Side-chain substitutions in a minibinder against a Chlamydiota carbohydrate-binding domain-containing protein

The surface that the binder covered on its target, a carbohydrate-binding domain-containing protein from Chlamydiota, comprised an exposed strand edge, loops rich in proline and other nonpolar residues, and a short stretch of helix. The 93-residue binder paired its own strand with that edge and set two helices and a loop against the surrounding surface.

Target sequence: MSLFEDLPALSPVQFFGLTADSLFLRGALKPIKPYLLPSTTELLCEDSFADVYSAWNFEKLCFYFAVHTPFQKVVEGDFRKGDSIELFIDTRDLKTKGVVTRFCHHFVFFPVETQNFFGREITRFRNEDTHKLCHPEDLQVNADLDETSYRLAIEIPAQCLHGYDPLSFSRIGFTYRINRAEKPPQHFAVSSEEYVIEQHPATWGTLKLVKEED

Starting binder: HEHLFSPERREAFRREAERRLRRLEREAEGPVTQDDLEEMRDLIEDLVDFLARDRGQERLRLDVTVTEDPAGRKEQAEEMLEKIRTLILIVFR

Co-folded model of the target and the binder:
Amino acid sequence: MSLFEDLPALSPVQFFGLTADSLFLRGALKPIKPYLLPSTTELLCEDSFADVYSAWNFEKLCFYFAVHTPFQKVVEGDFRKGDSIELFIDTRDLKTKGVVTRFCHHFVFFPVETQNFFGREITRFRNEDTHKLCHPEDLQVNADLDETSYRLAIEIPAQCLHGYDPLSFSRIGFTYRINRAEKPPQHFAVSSEEYVIEQHPATWGTLKLVKEED
Amino acid sequence: HEHLFSPERREAFRREAERRLRRLEREAEGPVTQDDLEEMRDLIEDLVDFLARDRGQERLRLDVTVTEDPAGRKEQAEEMLEKIRTLILIVFR
């Protein structure tokens, strides 16, 4: 019986969701404990192979991915089958909408140049509630690879985040998917095994943009 | 995975969480009150908080919204109880 049963995973539902804090950026984002996002891998019953850091200011939203497994390849035409990092951001954190809105963003990033860039916006909209996709050159990406691991430092400027207004909206709908060649991905708050996360922003977690008073 | 809490502390909370679950399951066999839903929320939050502290993930939080619509109480209670059962399996595995 137990040999043939999968361990349960916590699934998001409309009445609850997972939240993490992103602290105000003082200088460059470094992989230090105050910026470290908590892991949800145990709740999702998946392998943990990356540490993720975040910080923000009024000009940009920043992430640092420390991936503790090697970069192997990019699969052209199907980046989910290779090594890639996806970010999903809803500047309104709308848990009541069932579809992508103009405030929702889907980015993919690579630790090597792919089609001349290290990252691009790939958001797909279902109706006329849209924004123009950002220019890939506006995304700031720095990669550092060795034989066993890689790191991606990502800065998404406010101009690439439709509706980014931390003073008025300090809660951001948020998830990520860290893809690997031939191994399962790592997620935040929701697994793409259960949901088509690209099309269901209500299932994402929440990133709370926190600024302590001086 | 390493545990920051002792096995004794984990066992004590496991017994408390299971006791609270059994009581809530009995109460849910009848009409579900607003207090029942709030107790279910409290247990969910305590389970996630315990997990977060035991695994050094203290900044992970769970936001739970309890319905105030009497017509929706039974359905939400059934889902909350399922989440509690799942969380107990995750936290104490």

All structures and binding effects described here were computed, not measured. Each mutant was compared with its parent, the best design up to that point, and its substitutions were carried forward only where stated.

1. E79→Y replaced a glutamate in binder helix 3 that rested against target V13 and F15. Predicted binding was essentially unchanged. The tyrosine kept F15 and exchanged V13 for P12, while elsewhere binder D63 lost its salt bridge to target R171. An aromatic ring here offered no net advantage.

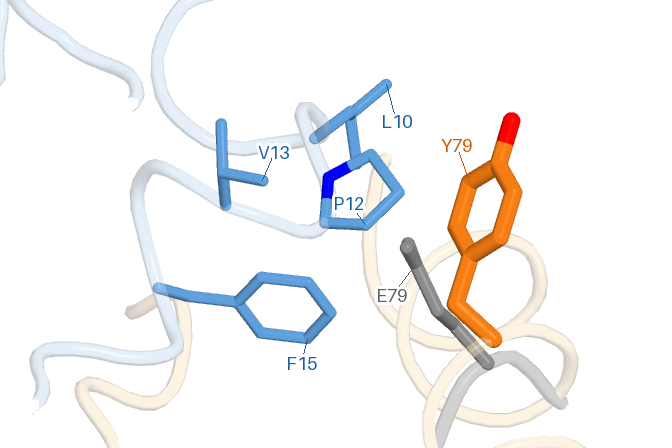
E79→Y is shown near target L10, P12, V13 and F15, with the old side chain gray, the new one orange and target residues blue. The close-ups each come from a single predicted structure, whose polar contacts are dashed; only those that persist from model to model count as bonds in the text.

2. T65→I altered a loop residue just past the binder strand, whose backbone hydrogen-bonded to that of target F15. The mutant matched its parent in silico. Isoleucine preserved the bond and also leaned against F15, suggesting that the backbone mattered more here than the side chain.

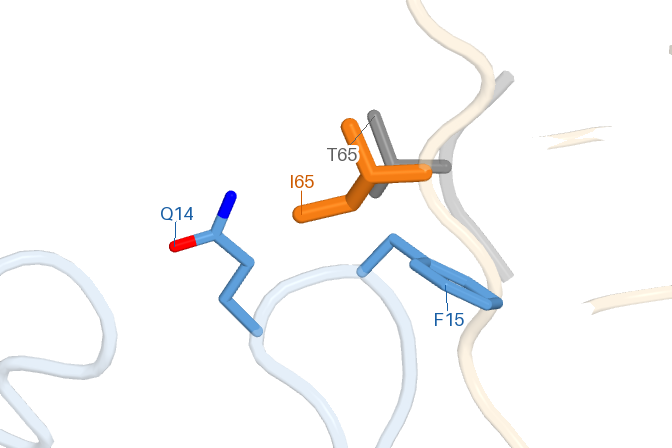
T65→I is shown with target Q14 and F15.

3. E58→P changed a glutamate with no lasting target contact, in the loop leading into the binder strand. Predicted binding was stronger, and this mutant became the parent. Proline settled against target L36, L37 and P38. Its nonpolar ring probably suited that patch, and its restricted backbone may have steadied the loop.

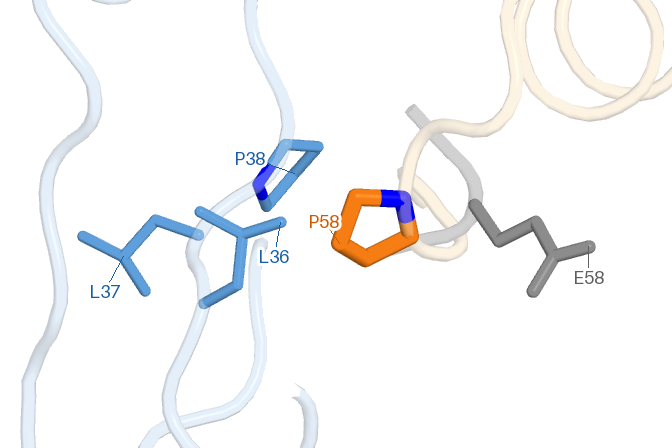
E58→P is shown beside target L36, L37 and P38, with the old binder laid onto the new pose.

4. L60→K put a charge in the same binder loop, where leucine nestled against target L18 and P38. The mutant underperformed severely in silico. No reliable pose emerged, so its contacts could not be read. The likely cause was the cost of burying a charged group in a nonpolar site.

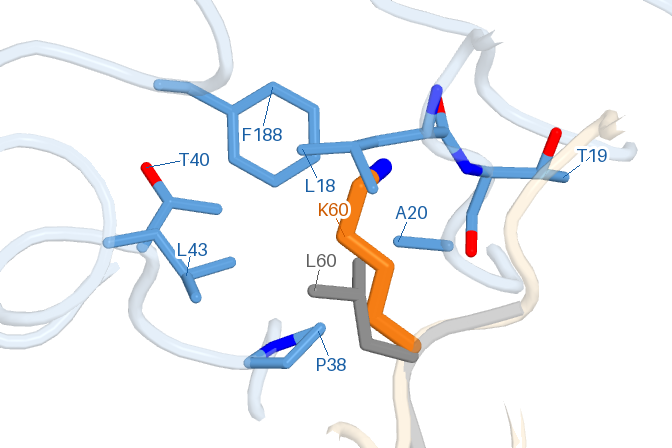
L60→K is laid onto the parent's pose, among target residues including L18, P38, T40 and L43.

5. L51→K replaced a leucine in binder helix 2 that touched target L43. Predicted binding was weaker. Lysine still reached L43 and formed a salt bridge with target E42, but binder R55 lost its packing against E42, and binder Q57 its hydrogen bond to target S39. The new charge pair apparently could not repay the disturbance to its neighbours.

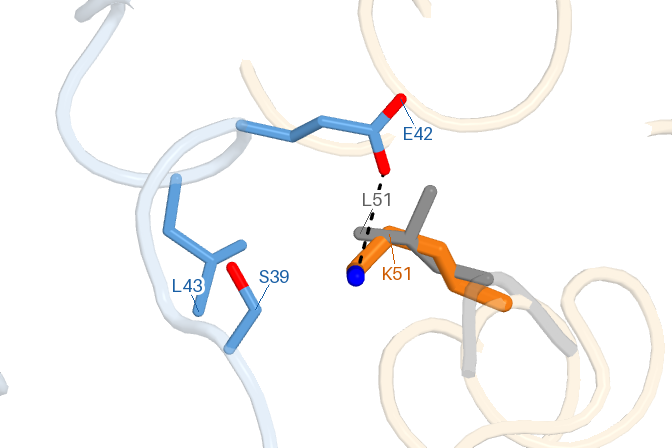
L51→K is shown with target S39, E42 and L43.

6. P58→L exchanged the binder proline lying against target L36, L37 and P38 for a larger nonpolar residue. This mutant underperformed the parent in silico. Like the original glutamate, leucine found no stable contact. Hydrophobicity alone therefore seemed insufficient, and proline's shape or rigidity was the likelier source of its advantage.

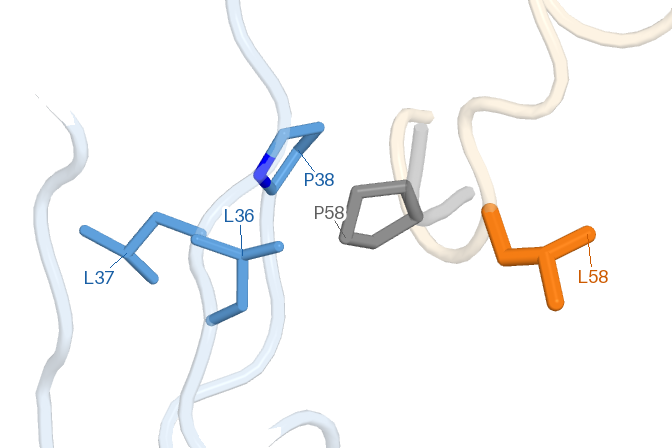
P58→L is shown beside target L36, L37 and P38.

7. D63→E + K83→L changed two binder sites. On the strand, D63 paired with the backbone of target G17, hydrogen-bonded to T19 and formed a salt bridge with R171. In helix 3, K83 lay against target L10, V13, F15 and F16 and hydrogen-bonded to the S11 backbone. The double mutant outperformed its parent in silico, and both substitutions were carried forward. E63 kept the polar bonds and added packing against T19, while L83 touched only L10 and F16. Leucine plausibly suited those nonpolar surroundings better than lysine, although this comparison could not apportion the credit.

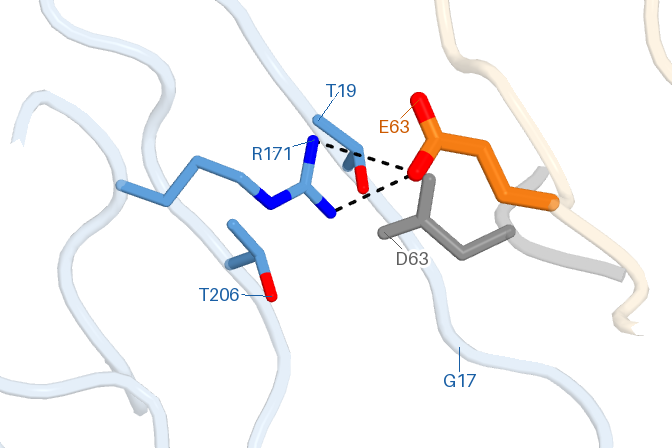
D63→E is shown with target G17, T19, R171 and T206.

8. Q76→F introduced an aromatic ring in binder helix 3, where glutamine touched target F15. Predicted binding held level. Phenylalanine met the same target residue and found no other partner, so bringing the rings together appeared to add little.

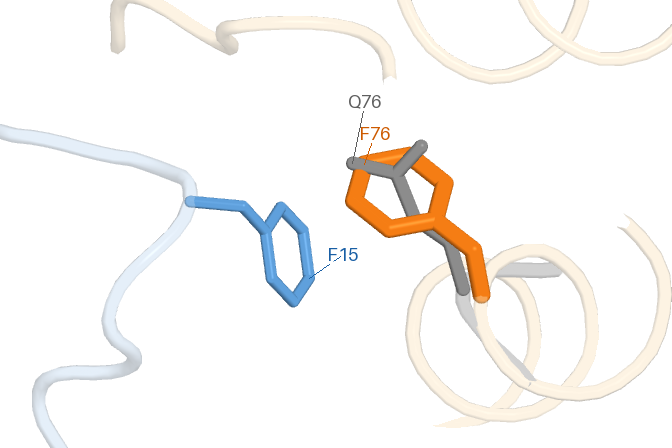
Q76→F is shown next to target F15.

9. Q76→M replaced that same glutamine beside target F15 with a flexible nonpolar side chain. In silico, mutant and parent performed alike. Methionine also touched F15, a contact that seemed indifferent to the polarity of this binder residue.

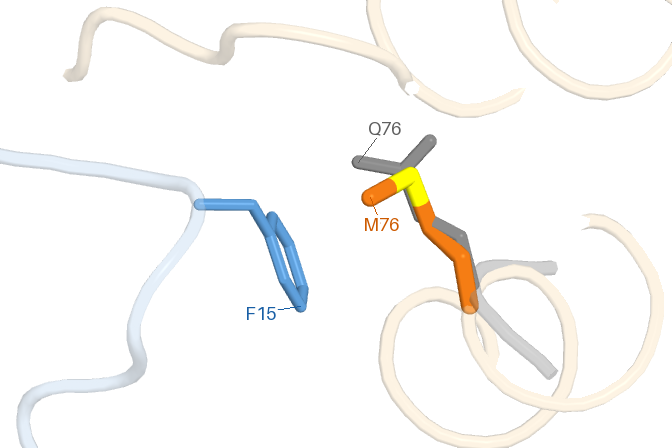
Q76→M is shown next to target F15.

10. L62→A shortened a side chain on the binder strand that contacted target F16 and L18. Predicted binding was much stronger, and the mutant became the parent. Alanine retained only F16, but binder I44 now reached F16 as well, and binder Q57 rested against target S39. Elsewhere, binder V64 and L83 lost contact with target F15 and L10, respectively. Leucine may have crowded the interface and kept its neighbours from settling, though the contacts alone did not explain so large a gain.

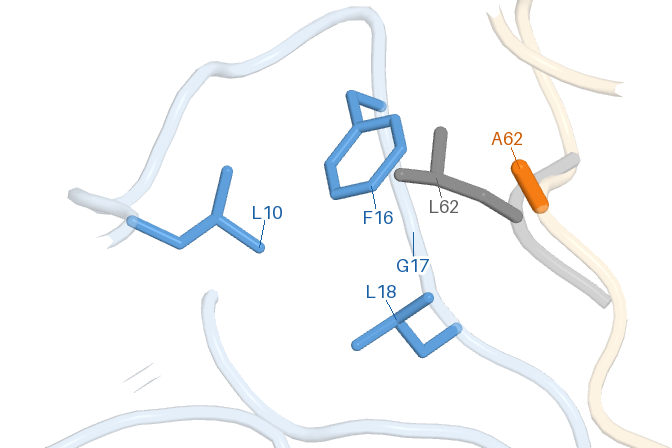
L62→A is shown with target L10, F16, G17 and L18.

11. M80→I placed a branched side chain in binder helix 3, where methionine lay against target F15. The substitution made no appreciable difference in silico. Isoleucine maintained the contact, suggesting that either nonpolar shape could serve.

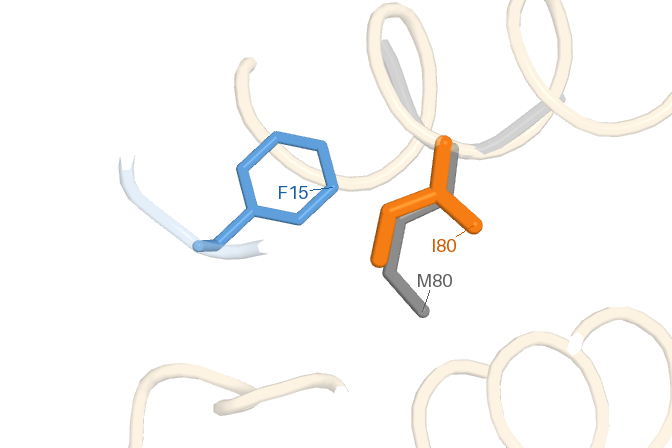
M80→I is shown beside target F15.

12. Q76→M was made again, now in the parent carrying A62, whose glutamine still touched target F15. Predicted binding stayed about the same. Methionine took over the contact as before, so the change on the strand had apparently left this position tolerant.

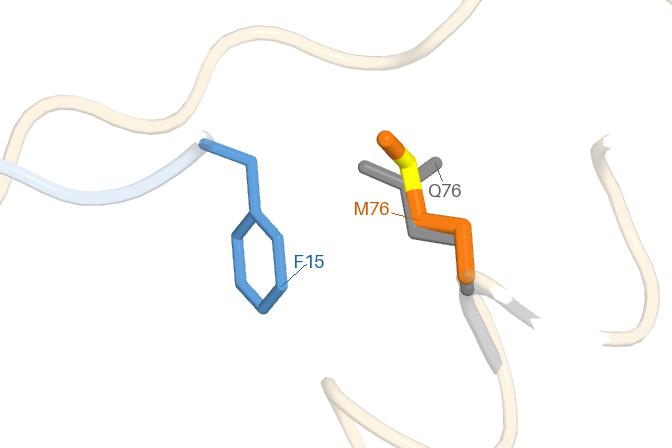
Q76→M is shown with target F15.

13. E63→D restored the shorter acid on the binder strand, where glutamate engaged target G17, T19 and R171. The mutant was on a par with its parent in silico. Aspartate gave up packing against T19 but kept the hydrogen bonds and salt bridge. Either acid seemed adequate, which pointed to K83→L as the likelier source of the gain in mutant 7, although the parent had since changed.

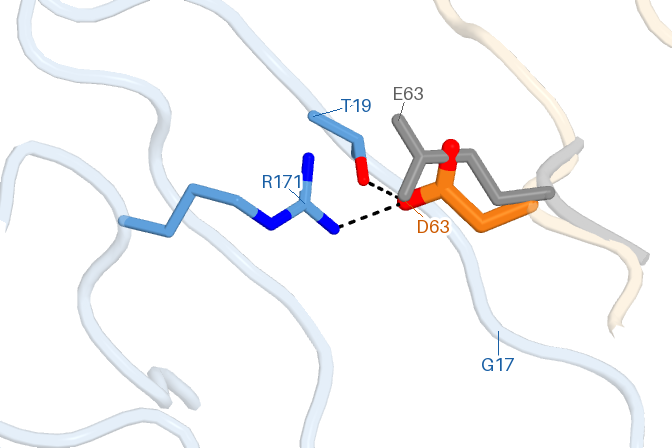
E63→D is shown with target G17, T19 and R171.

14. Q76→F + I90→T altered two sites in binder helix 3. Q76 touched target F15, while I90 spanned target P8, A9, E42 and L43. Predicted binding was far weaker. F76 stayed against F15, but T90 lost P8 and A9, and binder P58 slipped from target L37. Because Q76→F alone had been neutral in an earlier parent, the probable cause was threonine, smaller and more polar than the isoleucine that had bridged the target's loop and helix.

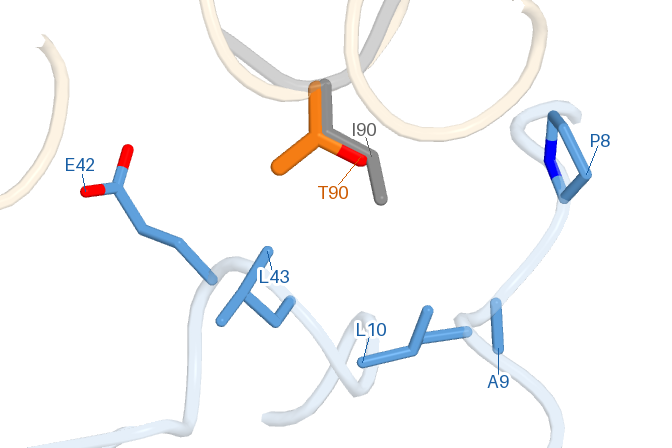
I90→T is shown with target P8, A9, L10, E42 and L43.

15. I90→M substituted an unbranched nonpolar chain for the binder isoleucine touching target P8, A9, E42 and L43. The mutant underperformed in silico. Methionine held only L43, and binder L89 lost target P8. As threonine had also failed to span this site, the position appeared to need isoleucine's shape as well as its nonpolar bulk.

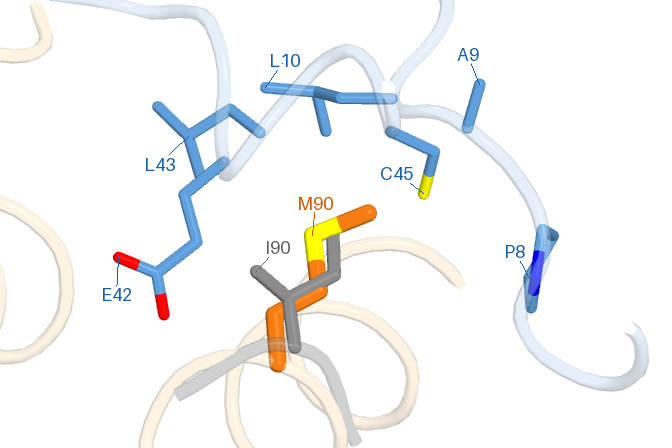
I90→M is shown with target P8, A9, L10, E42, L43 and C45.

16. R59→K + L89→H changed a binder loop arginine that only grazed target T19, A20, D21 and P38, and a helix 3 leucine beside target P8. Predicted binding scarcely moved. K59 formed a salt bridge with D21, and H89 stayed against P8. Water may have offset the value of the new charge pair, or the two substitutions may have cancelled.

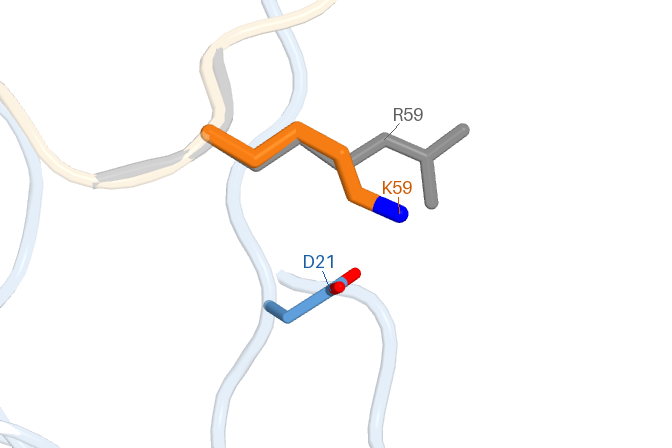
R59→K is shown with target D21.

17. R55→K swapped one positive residue for another in binder helix 2, at a salt bridge with target E42. The mutant neither outperformed nor underperformed in silico. Lysine preserved the bridge and also lay against E42, so either basic side chain seemed sufficient.

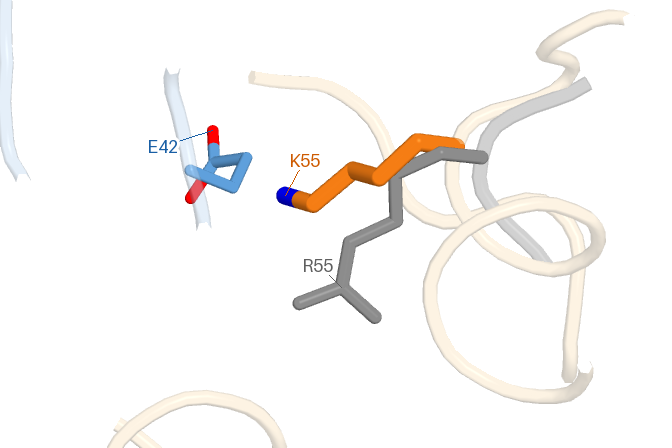
R55→K is shown beside target E42.

18. L89→V trimmed the binder helix 3 leucine that touched target P8. Predicted binding was comparable to the parent's. Valine still reached P8, while binder I90 lost that contact and binder R93 gained one with target L7. These shifts may have balanced each other.

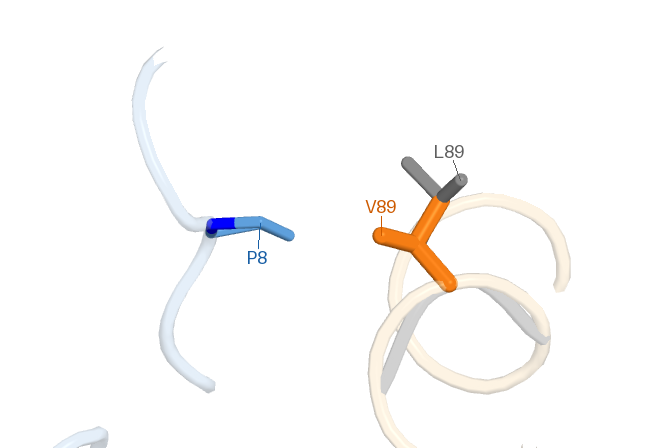
L89→V is shown beside target P8.

The best design overall was mutant 10, which carried E58→P + L62→A + D63→E + K83→L. Its predicted binding was far stronger than that of the starting binder, and its interface was modelled with confidence.

Final binder: HEHLFSPERREAFRREAERRLRRLEREAEGPVTQDDLEEMRDLIEDLVDFLARDRGQPRLRAEVTVTEDPAGRKEQAEEMLELIRTLILIVFR

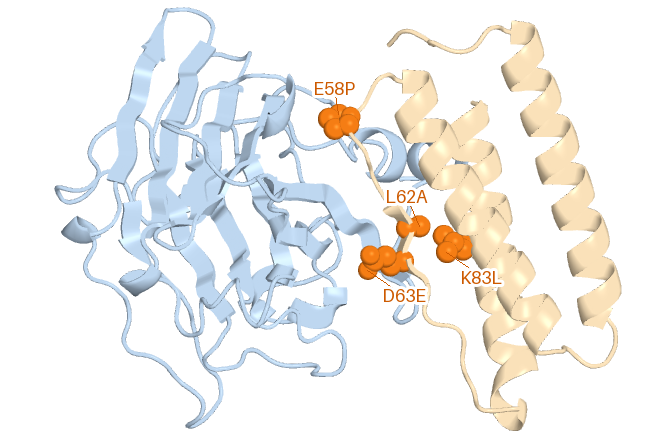
The whole final complex is shown with the target pale blue, the binder pale orange and the side chains that differ from the start as orange spheres.

Against this target, the predictions favored a binder whose backbone at positions 61, 63 and 65 paired with target T19, G17 and F15. Along that strand they strongly preferred small alanine to leucine at 62, facing target F16, and accepted either acid at 63, opposite target R171. Around it they favored well-fitted nonpolar side chains: proline at 58 against target L36 to P38, leucine at 60 against L18 and P38, leucine at 51 against L43, isoleucine at 90 between P8 and L43, and probably leucine at 83 beside F16.

Binder positions 55, 65, 76, 79, 80 and 89 tolerated the replacements tried, without benefit. The changes to avoid, by these predictions, were lysine at 51 or 60, a bulky residue at 62, and the loss of P58 or I90, even to another nonpolar side chain.